Shaping a minibinder against GrdX

The target is the GrdX protein from Bacillota: MSCIIFTNNPLIKDVFSSTYEIQFCEKDYIGVLETVRDKIHLGHILLSHPLAGSIKPNETPYRTILISKNKKNLDYNSLSIIESAITTARKFMENKMTPNWTDIALLDFQTVDFSLIEGILNNMTNFE

The starting design is a minibinder of 63 residues: RTYIIRLSDDLAFVLEEDDDDLYELAIYFNPYDFDSFKVIDIYGLSYNEAVKIIERLAKRRLQ

Predicted starting complex, target first:
Amino acid sequence: MSCIIFTNNPLIKDVFSSTYEIQFCEKDYIGVLETVRDKIHLGHILLSHPLAGSIKPNETPYRTILISKNKKNLDYNSLSIIESAITTARKFMENKMTPNWTDIALLDFQTVDFSLIEGILNNMTNFE
Amino acid sequence: RTYIIRLSDDLAFVLEEDDDDLYELAIYFNPYDFDSFKVIDIYGLSYNEAVKIIERLAKRRLQ
Repeated sequence: MSCIIFTNNPLIKDVFSSTYEIQFCEKDYIGVLETVRDKIHLGHILLSHPLAGSIKPNETPYRTILISKNKKNLDYNSLSIIESAITTARKFMENKMTPNWTDIALLDFQTVDFSLIEGILNNMTNFE
Repeated sequence: RTYIIRLSDDLAFVLEEDDDDLYELAIYFNPYDFDSFKVIDIYGLSYNEAVKIIERLAKRRLQ
């Protein structure tokens, strides 16, 4: 199944650009979610859960989401999932501010995000 | 089982098995106070997935 990777994580851009179509989002965590919501309205389908992995969106600055390359009619299931994800992420950010992480911590967050999305990508190929 | 791995004052891992052969991986990034600063808490990992994350973070810190 072909996919597009939406991410603000530069490690994913650097490592996966030769293998996958990457849309690099120069936006914060919420901005990535909202960009994907716009694509769902255009007919793309979610291929990963937008909050997969961490349960604390306010801690990590990075988010990576997979959507279908092909467009179809609006998928109401994907729309429901992304809207719920945005609501949940905003609630977390209202309760806690994202810390000013050191550069070393930011690299650690990038590495965790990369490892989680790598696992999802590998499982997708095994499905088919 | 619970595994505790301290790589440095700034990076530690707690890996805990839950009831379904799945693991919770907690990662601590804090030069001040580990008890206050569980930074990443990941649920539902296989053992191999969790170990891979630990190895990648550890390898980067050794370089």

The site centres on a target helix running from Asp103 to Glu118. The binder's strands lay Phe29, Val39 and Ile40 on a hydrophobic patch formed by the target's Trp101, Ala105, Phe109 and Val112. The binder's helix adds Ile53 and Leu57, along with Arg56, Arg60 and Arg61, which form salt bridges with the target's Glu118 or Asp108. All structures and outcomes here are computational estimates, and none has been measured. Each candidate makes one or more swaps in the working design, meaning the best design so far.

Does P31L/Y32K/I40V make the association with the target less stable? No, it is predicted to become more stable. In the binder's loop, Pro31 and Tyr32 have no lasting partners, whereas Leu31 rests on the target's Pro99 and Trp101, and Lys32 forms a backbone hydrogen bond with target Asn100. Binder Asn30 now pairs with the backbone of target Thr102, and Val40 trades target Val112 for Glu59 and Trp101. Removing proline may free the loop to pair this way, though no swap is tested alone. This becomes the working design.

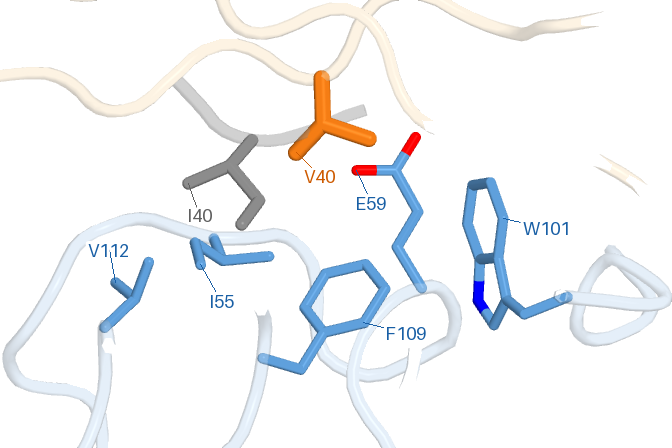
The I40V swap, with the old side chain in gray, the new one in orange, and target residues including Glu59, Trp101 and Phe109 in blue. Each close-up shows one of several predicted models, with close polar atoms joined by dashes; the text counts only contacts that most of the models share.

Does N30S/L31R/R61E represent an improvement in binding? No, it is a large predicted regression, and the binder cannot be placed reliably. Arg31 puts a charge where leucine covers the target's Pro99 and Trp101, and Glu61 puts an acid where arginine pairs with target Asp108. Either could be costly, as could the change at the backbone-pairing position 30.

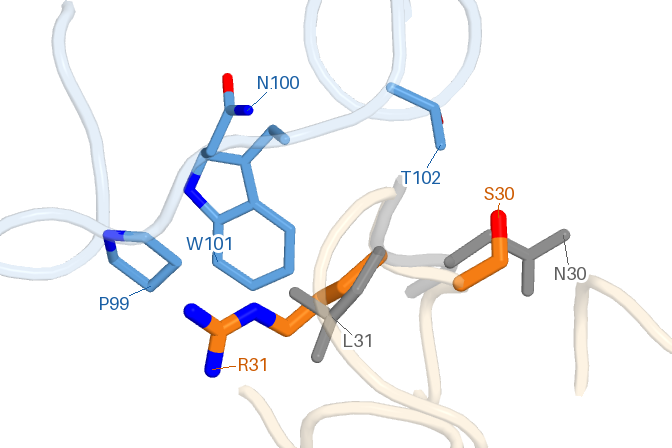
L31R and N30S beside target Pro99, Asn100, Trp101 and Thr102.

What does F29G do to affinity for the target? It reduces the predicted affinity, and no convincing bound arrangement emerges. The binder's Phe29 sits among target Trp101, Ala105, Asp108 and Phe109. Glycine has no side chain to fill that space, and its flexibility may also loosen the strand.

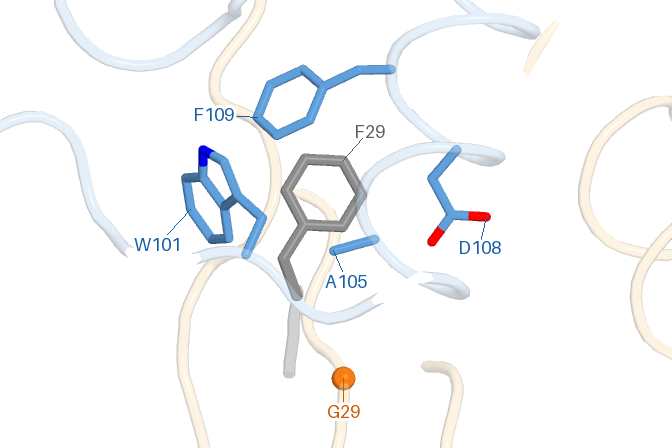
F29G among target Trp101, Ala105, Asp108 and Phe109.

Does the E24R/I42V candidate bind more tightly than the working design? Yes, it is modelled to bind more tightly. Binder position 24 makes no sustained contact with either side chain. Val42 keeps target Ile55 but gives up Val112, and binder Ile53 leaves target Leu116, so the contacts do not explain the gain. Both swaps are carried forward.

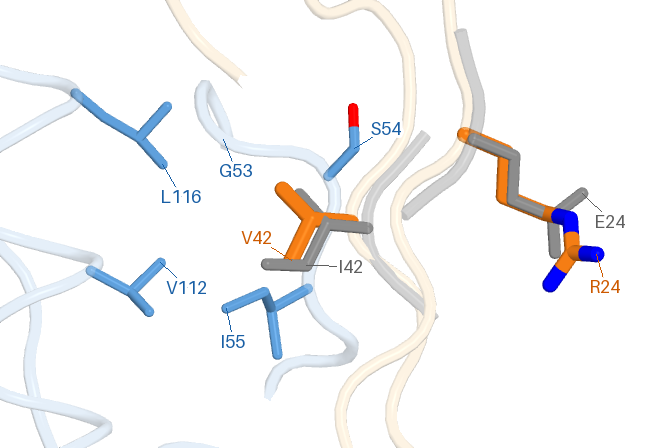
I42V and E24R, with target residues including Ile55, Val112 and Leu116.

How does T2I/D41N/Y43R alter the way the binder recognises the target? Predicted recognition worsens. Binder position 2 stays out of contact, and position 41 only grazes target Ser54 and Ile55 either way. Arg43 keeps the backbone hydrogen bond to Ser54 but loses the packing that tyrosine supplies there, a plausible cause that this candidate does not isolate.

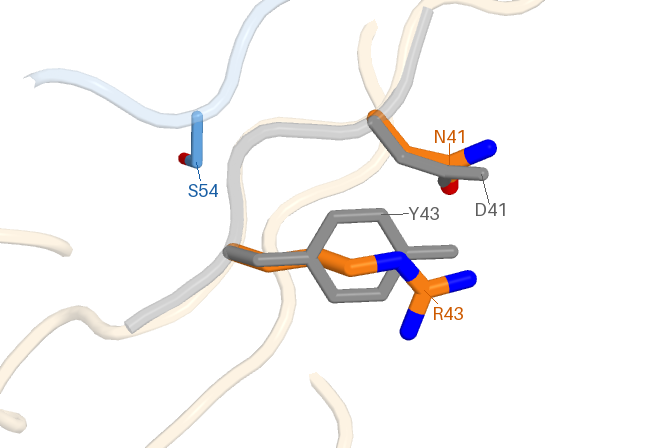
Y43R and D41N near target Ser54.

Is the binder improved by R60M? It appears not, as computed binding worsens. In the working design, Arg60 lies against target Leu107, forms a salt bridge with Asp108 and donates a hydrogen bond to Thr111. Methionine is long enough to touch Leu107 and Thr111 but makes neither polar interaction, which suggests that reach alone is insufficient here.

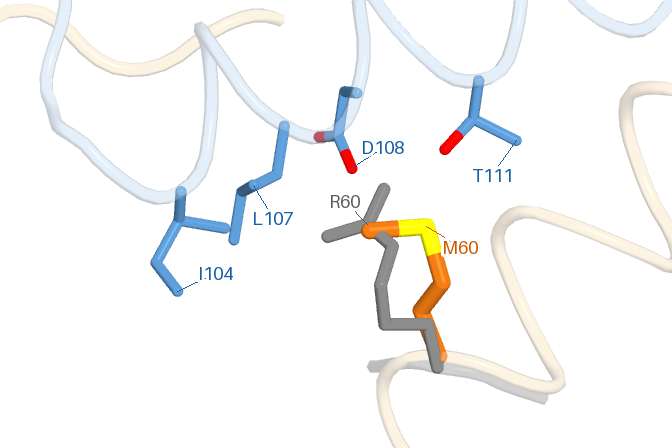
R60M facing target Ile104, Leu107, Asp108 and Thr111.

Does V40F make the association less stable? Yes, it is predicted to be far less stable. The binder's Val40 fits against target Glu59, Trp101 and Phe109. Phenylalanine keeps Phe109 but otherwise meets Ile55, Asp108 and Val112, while binder Phe29 loses Phe109 and binder Asn30 loses its hydrogen bonds to target Thr102. The larger ring seems to win its new contacts by displacing its neighbours.

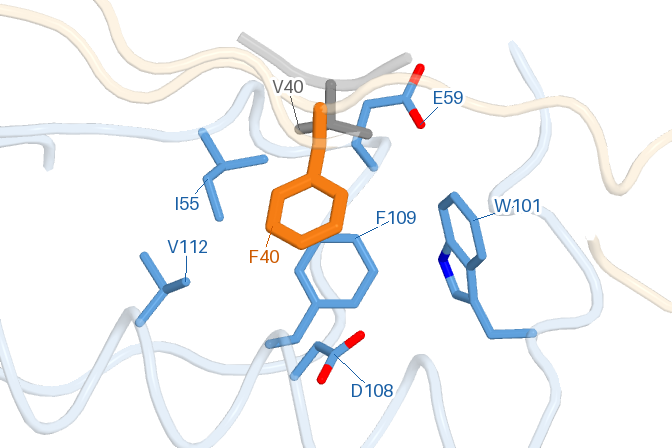
V40F amid target residues including Ile55, Trp101, Phe109 and Val112.

Is R60F an improvement in binding? No, the prediction is a severe regression, with no trustworthy placement of the binder. A rigid, uncharged ring cannot reproduce arginine's salt bridge to target Asp108 or its hydrogen bond to Thr111. It may also fit this edge of the site less easily than flexible methionine does.

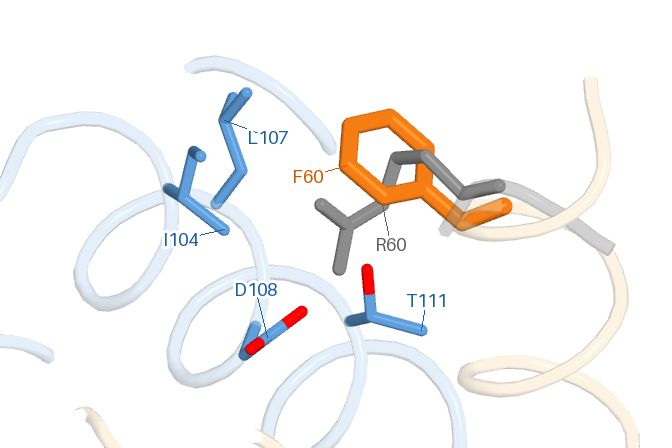
R60F with target Ile104, Leu107, Asp108 and Thr111.

What does F29L/Y43K do to affinity? It lowers the computed affinity. The binder's Leu29 holds on to target Trp101 and Phe109 but not Ala105 or Asp108, and Lys43 lets go of target Ser54. Binder Val39 and Val40 pick up hydrophobic contacts, yet Asn30 comes away from target Thr102. With both swaps made together, this candidate cannot tell us which is responsible.

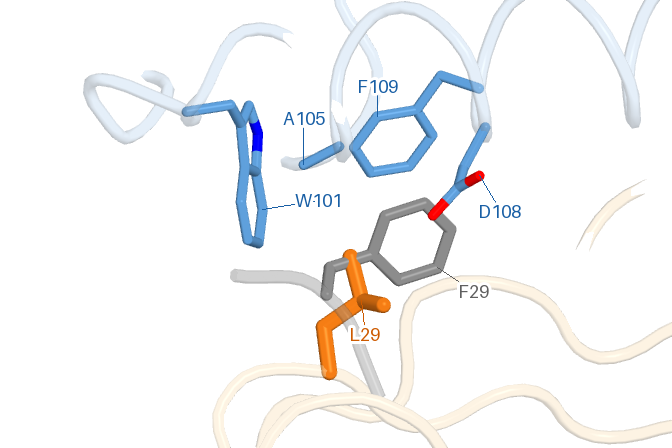
F29L against target Trp101, Ala105, Asp108 and Phe109.

Does F29V/D41V/L57H bind more tightly than the working design? No, it is expected to bind much less tightly, and its position on the target is uncertain. Valine may be too short to span the target patch from Trp101 to Phe109 that Phe29 covers, and histidine brings a polar ring where Leu57 meets target Asp108 and Thr111. Binder Asp41 has little contact to lose.

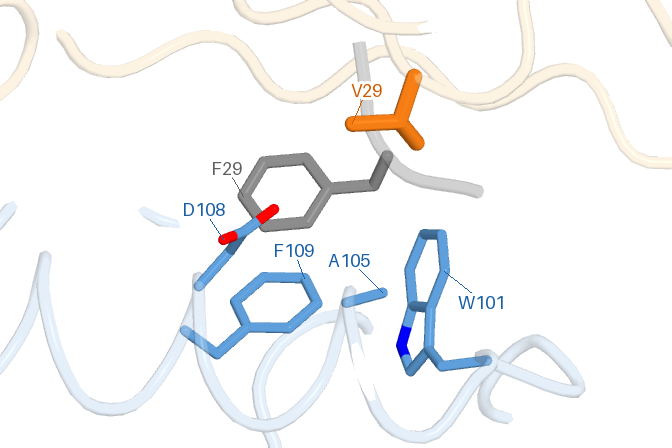
F29V laid onto the earlier design's pose, with target Trp101, Ala105, Asp108 and Phe109.

How does F29L/R56L/L57I alter recognition of the target? Modelled recognition worsens sharply. The binder's Leu56 still touches target Thr111 and Phe114, but lacks arginine's hydrogen bond to Ser115 and salt bridge with Glu118. Binder Ile57 keeps the partners of Leu57, Leu29 retains only target Ala105, and Asn30 separates from target Thr102. The lost polar links probably contribute, and extra packing by binder Val39 and Val40 does not make up the difference.

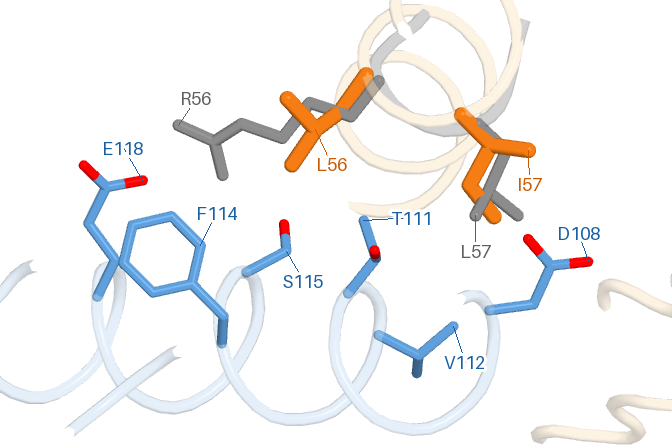
R56L and L57I alongside target residues including Thr111, Phe114, Ser115 and Glu118.

Is the binder improved by L31F/R56T/R61L? It appears not: predicted binding is far worse, and no dependable complex is found. Threonine and leucine cannot replace the salt bridges that the binder's Arg56 and Arg61 make with target Glu118 and Asp108. That is a likely cost, though a bulkier Phe31 beside target Pro99 and Trp101 may add to it.

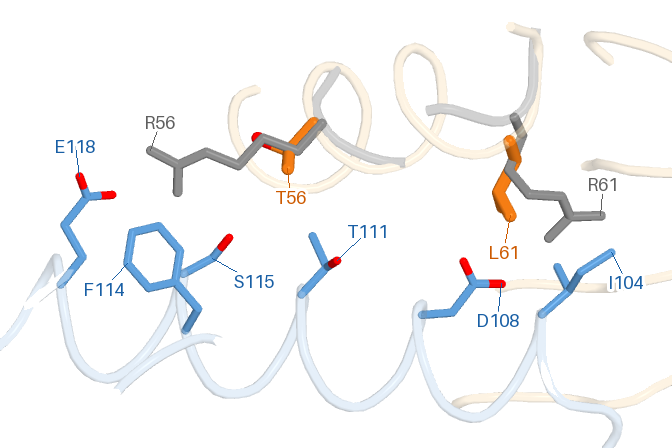
R56T and R61L laid onto the earlier design's pose, with target residues including Ile104, Asp108 and Glu118.

Does L31T/K32W/D41H make the association less stable? Yes, its computed stability falls steeply. The binder's Thr31 only brushes target Trp101, and Trp32 keeps none of lysine's contacts along target Asn100 to Thr102. Binder Asn30 also loses its bonds to Thr102, while position 41 remains marginal. The loop appears to peel away, taking the backbone pairing with it.

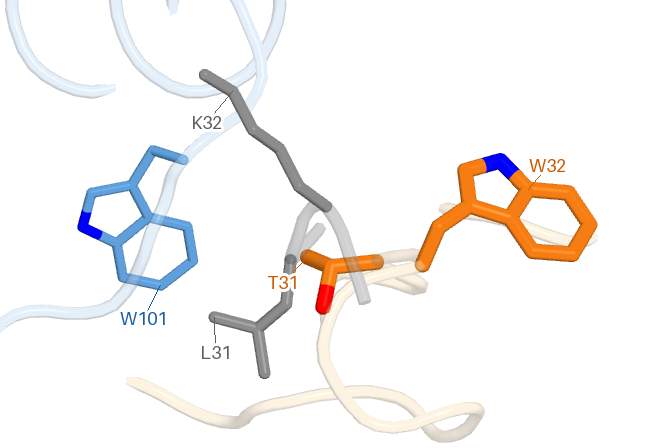
K32W and L31T near target Trp101, with the old binder laid onto the new pose.

Does L7I represent an improvement in binding? Yes, a predicted improvement. Neither side chain at binder position 7 makes steady contact with the target, so the effect is presumably indirect, perhaps because β-branched isoleucine suits a strand. Binder Val40 exchanges target Glu59 for Ile55, Val42 gains target Leu116 and Leu57 gains target Val112, although Asn30 loses part of its contact with target Thr102. The swap joins the working design.

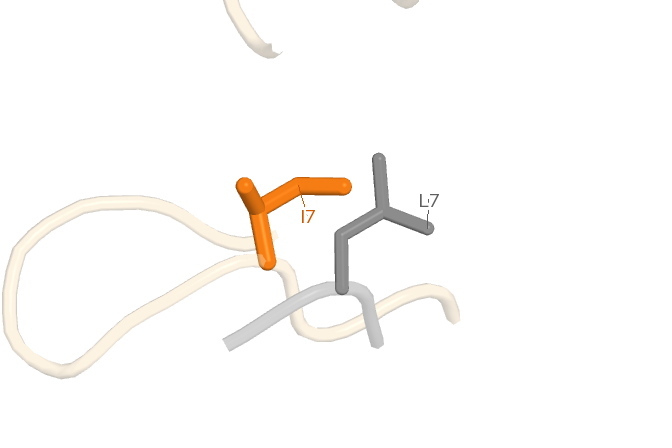
L7I, with no target residue close enough to be drawn.

What does Y43Q do to affinity? It is predicted to reduce it. The binder's Tyr43 leans on target Ser54, whereas glutamine merely skims target Gly53. Together with the arginine and lysine candidates, this single swap suggests that the broad aromatic ring provides packing that flexible polar side chains do not.

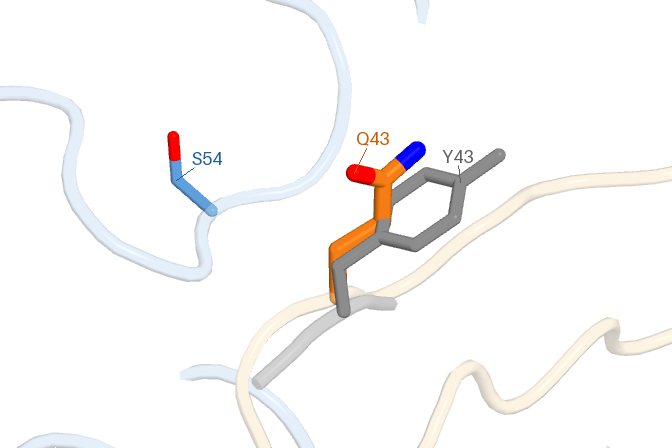
Y43Q next to target Ser54.

Does the R60V candidate bind more tightly than the working design? No, it is modelled to bind far less tightly. The binder's Arg60 reaches target Ile104, Leu107, Asp108 and Thr111, and short, uncharged valine holds none of them. Nearby, binder Ile53 shifts from target Ser115 to Val112, which binder Leu57 loses. Position 60 seems to need both length and a polar, positively charged tip.

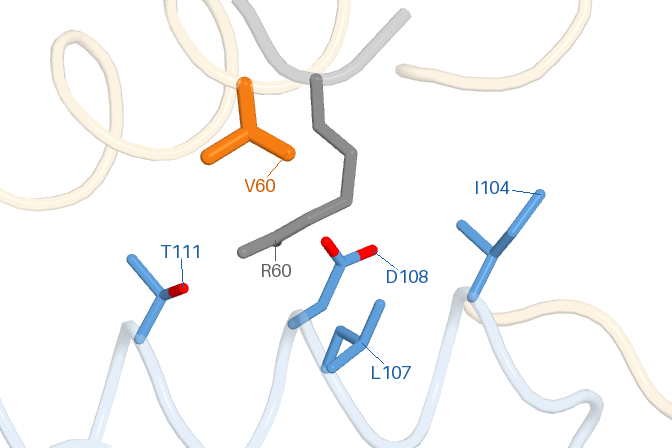
R60V opposite target Ile104, Leu107, Asp108 and Thr111.

How does L31Y alter the way the binder recognises the target? Recognition is predicted to worsen. The binder's Leu31 nestles against target Pro99 and Trp101, while tyrosine finds no lasting contact. A larger ring with a polar hydroxyl probably fits this small nonpolar surface poorly.

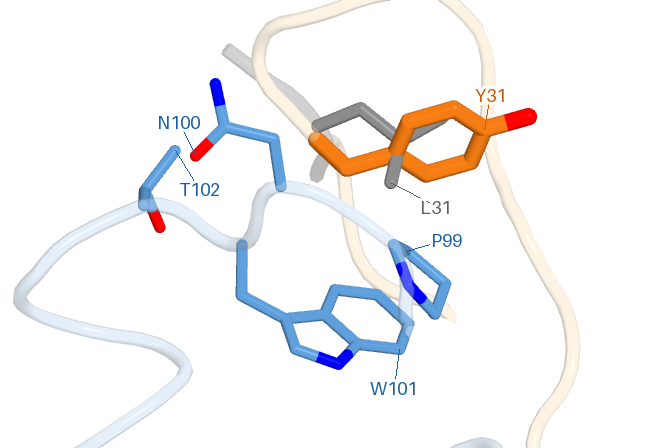
L31Y beside target Pro99, Asn100, Trp101 and Thr102.

Is the binder improved by F29L alone? It appears so, as predicted binding strengthens. Leucine keeps all of phenylalanine's target partners: Trp101, Ala105, Asp108 and Phe109. Binder Asn30 regains a hydrogen bond to target Thr102 and Leu31 adds target Asn100, so the smaller side chain may let the loop settle closer. The earlier candidates containing F29L carry other swaps and lack Ile7, and either difference could account for their poorer showing. This swap is kept.

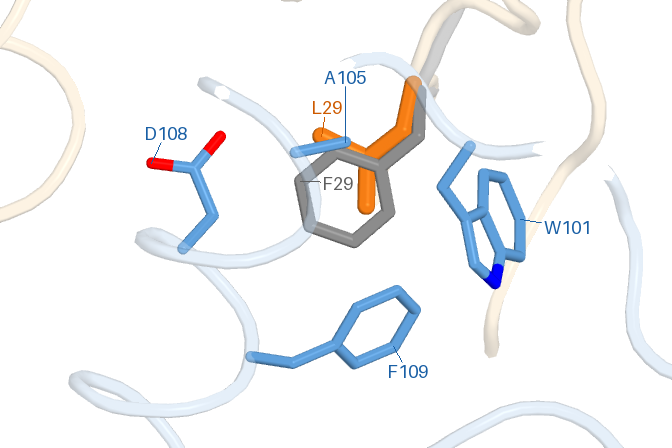
F29L among target Trp101, Ala105, Asp108 and Phe109.

The best design overall carries L7I/E24R/F29L/P31L/Y32K/I40V/I42V. It is predicted to bind far better than the start, and its interface is modelled with confidence.

Its sequence is: RTYIIRISDDLAFVLEEDDDDLYRLAIYLNLKDFDSFKVVDVYGLSYNEAVKIIERLAKRRLQ

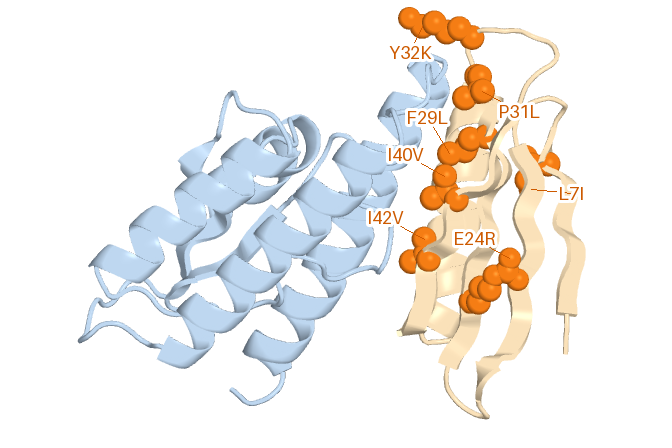
The whole final complex, with the target in pale blue, the binder in pale orange, and the side chains that differ from the start as orange spheres.

So what does this target want from a binder? On the binder's helix, the predictions favor arginines at 56, 60 and 61 facing target Glu118 and Asp108, with Leu57 packed among them. The evidence is firmest for Arg60, since the others change only in combination. On the binder's strands, they favor moderate hydrophobic side chains, with Leu29 and Val40 over target Trp101 and Phe109 and Val42 against target Ile55. They also favor aromatic Tyr43 on target Ser54, and Ile7 away from the interface. Around the binder's loop, they favor Leu31 on target Pro99 and Trp101, flanked by Asn30 and Lys32 pairing with the backbone of target Thr102 and Asn100.

The predictions argue against glycine at binder position 29, a bulky ring at 31 or 40, a flexible polar residue at 43, and uncharged replacements for Arg60. They also disfavor designs that gain hydrophobic contacts at the expense of the loop's backbone pairing.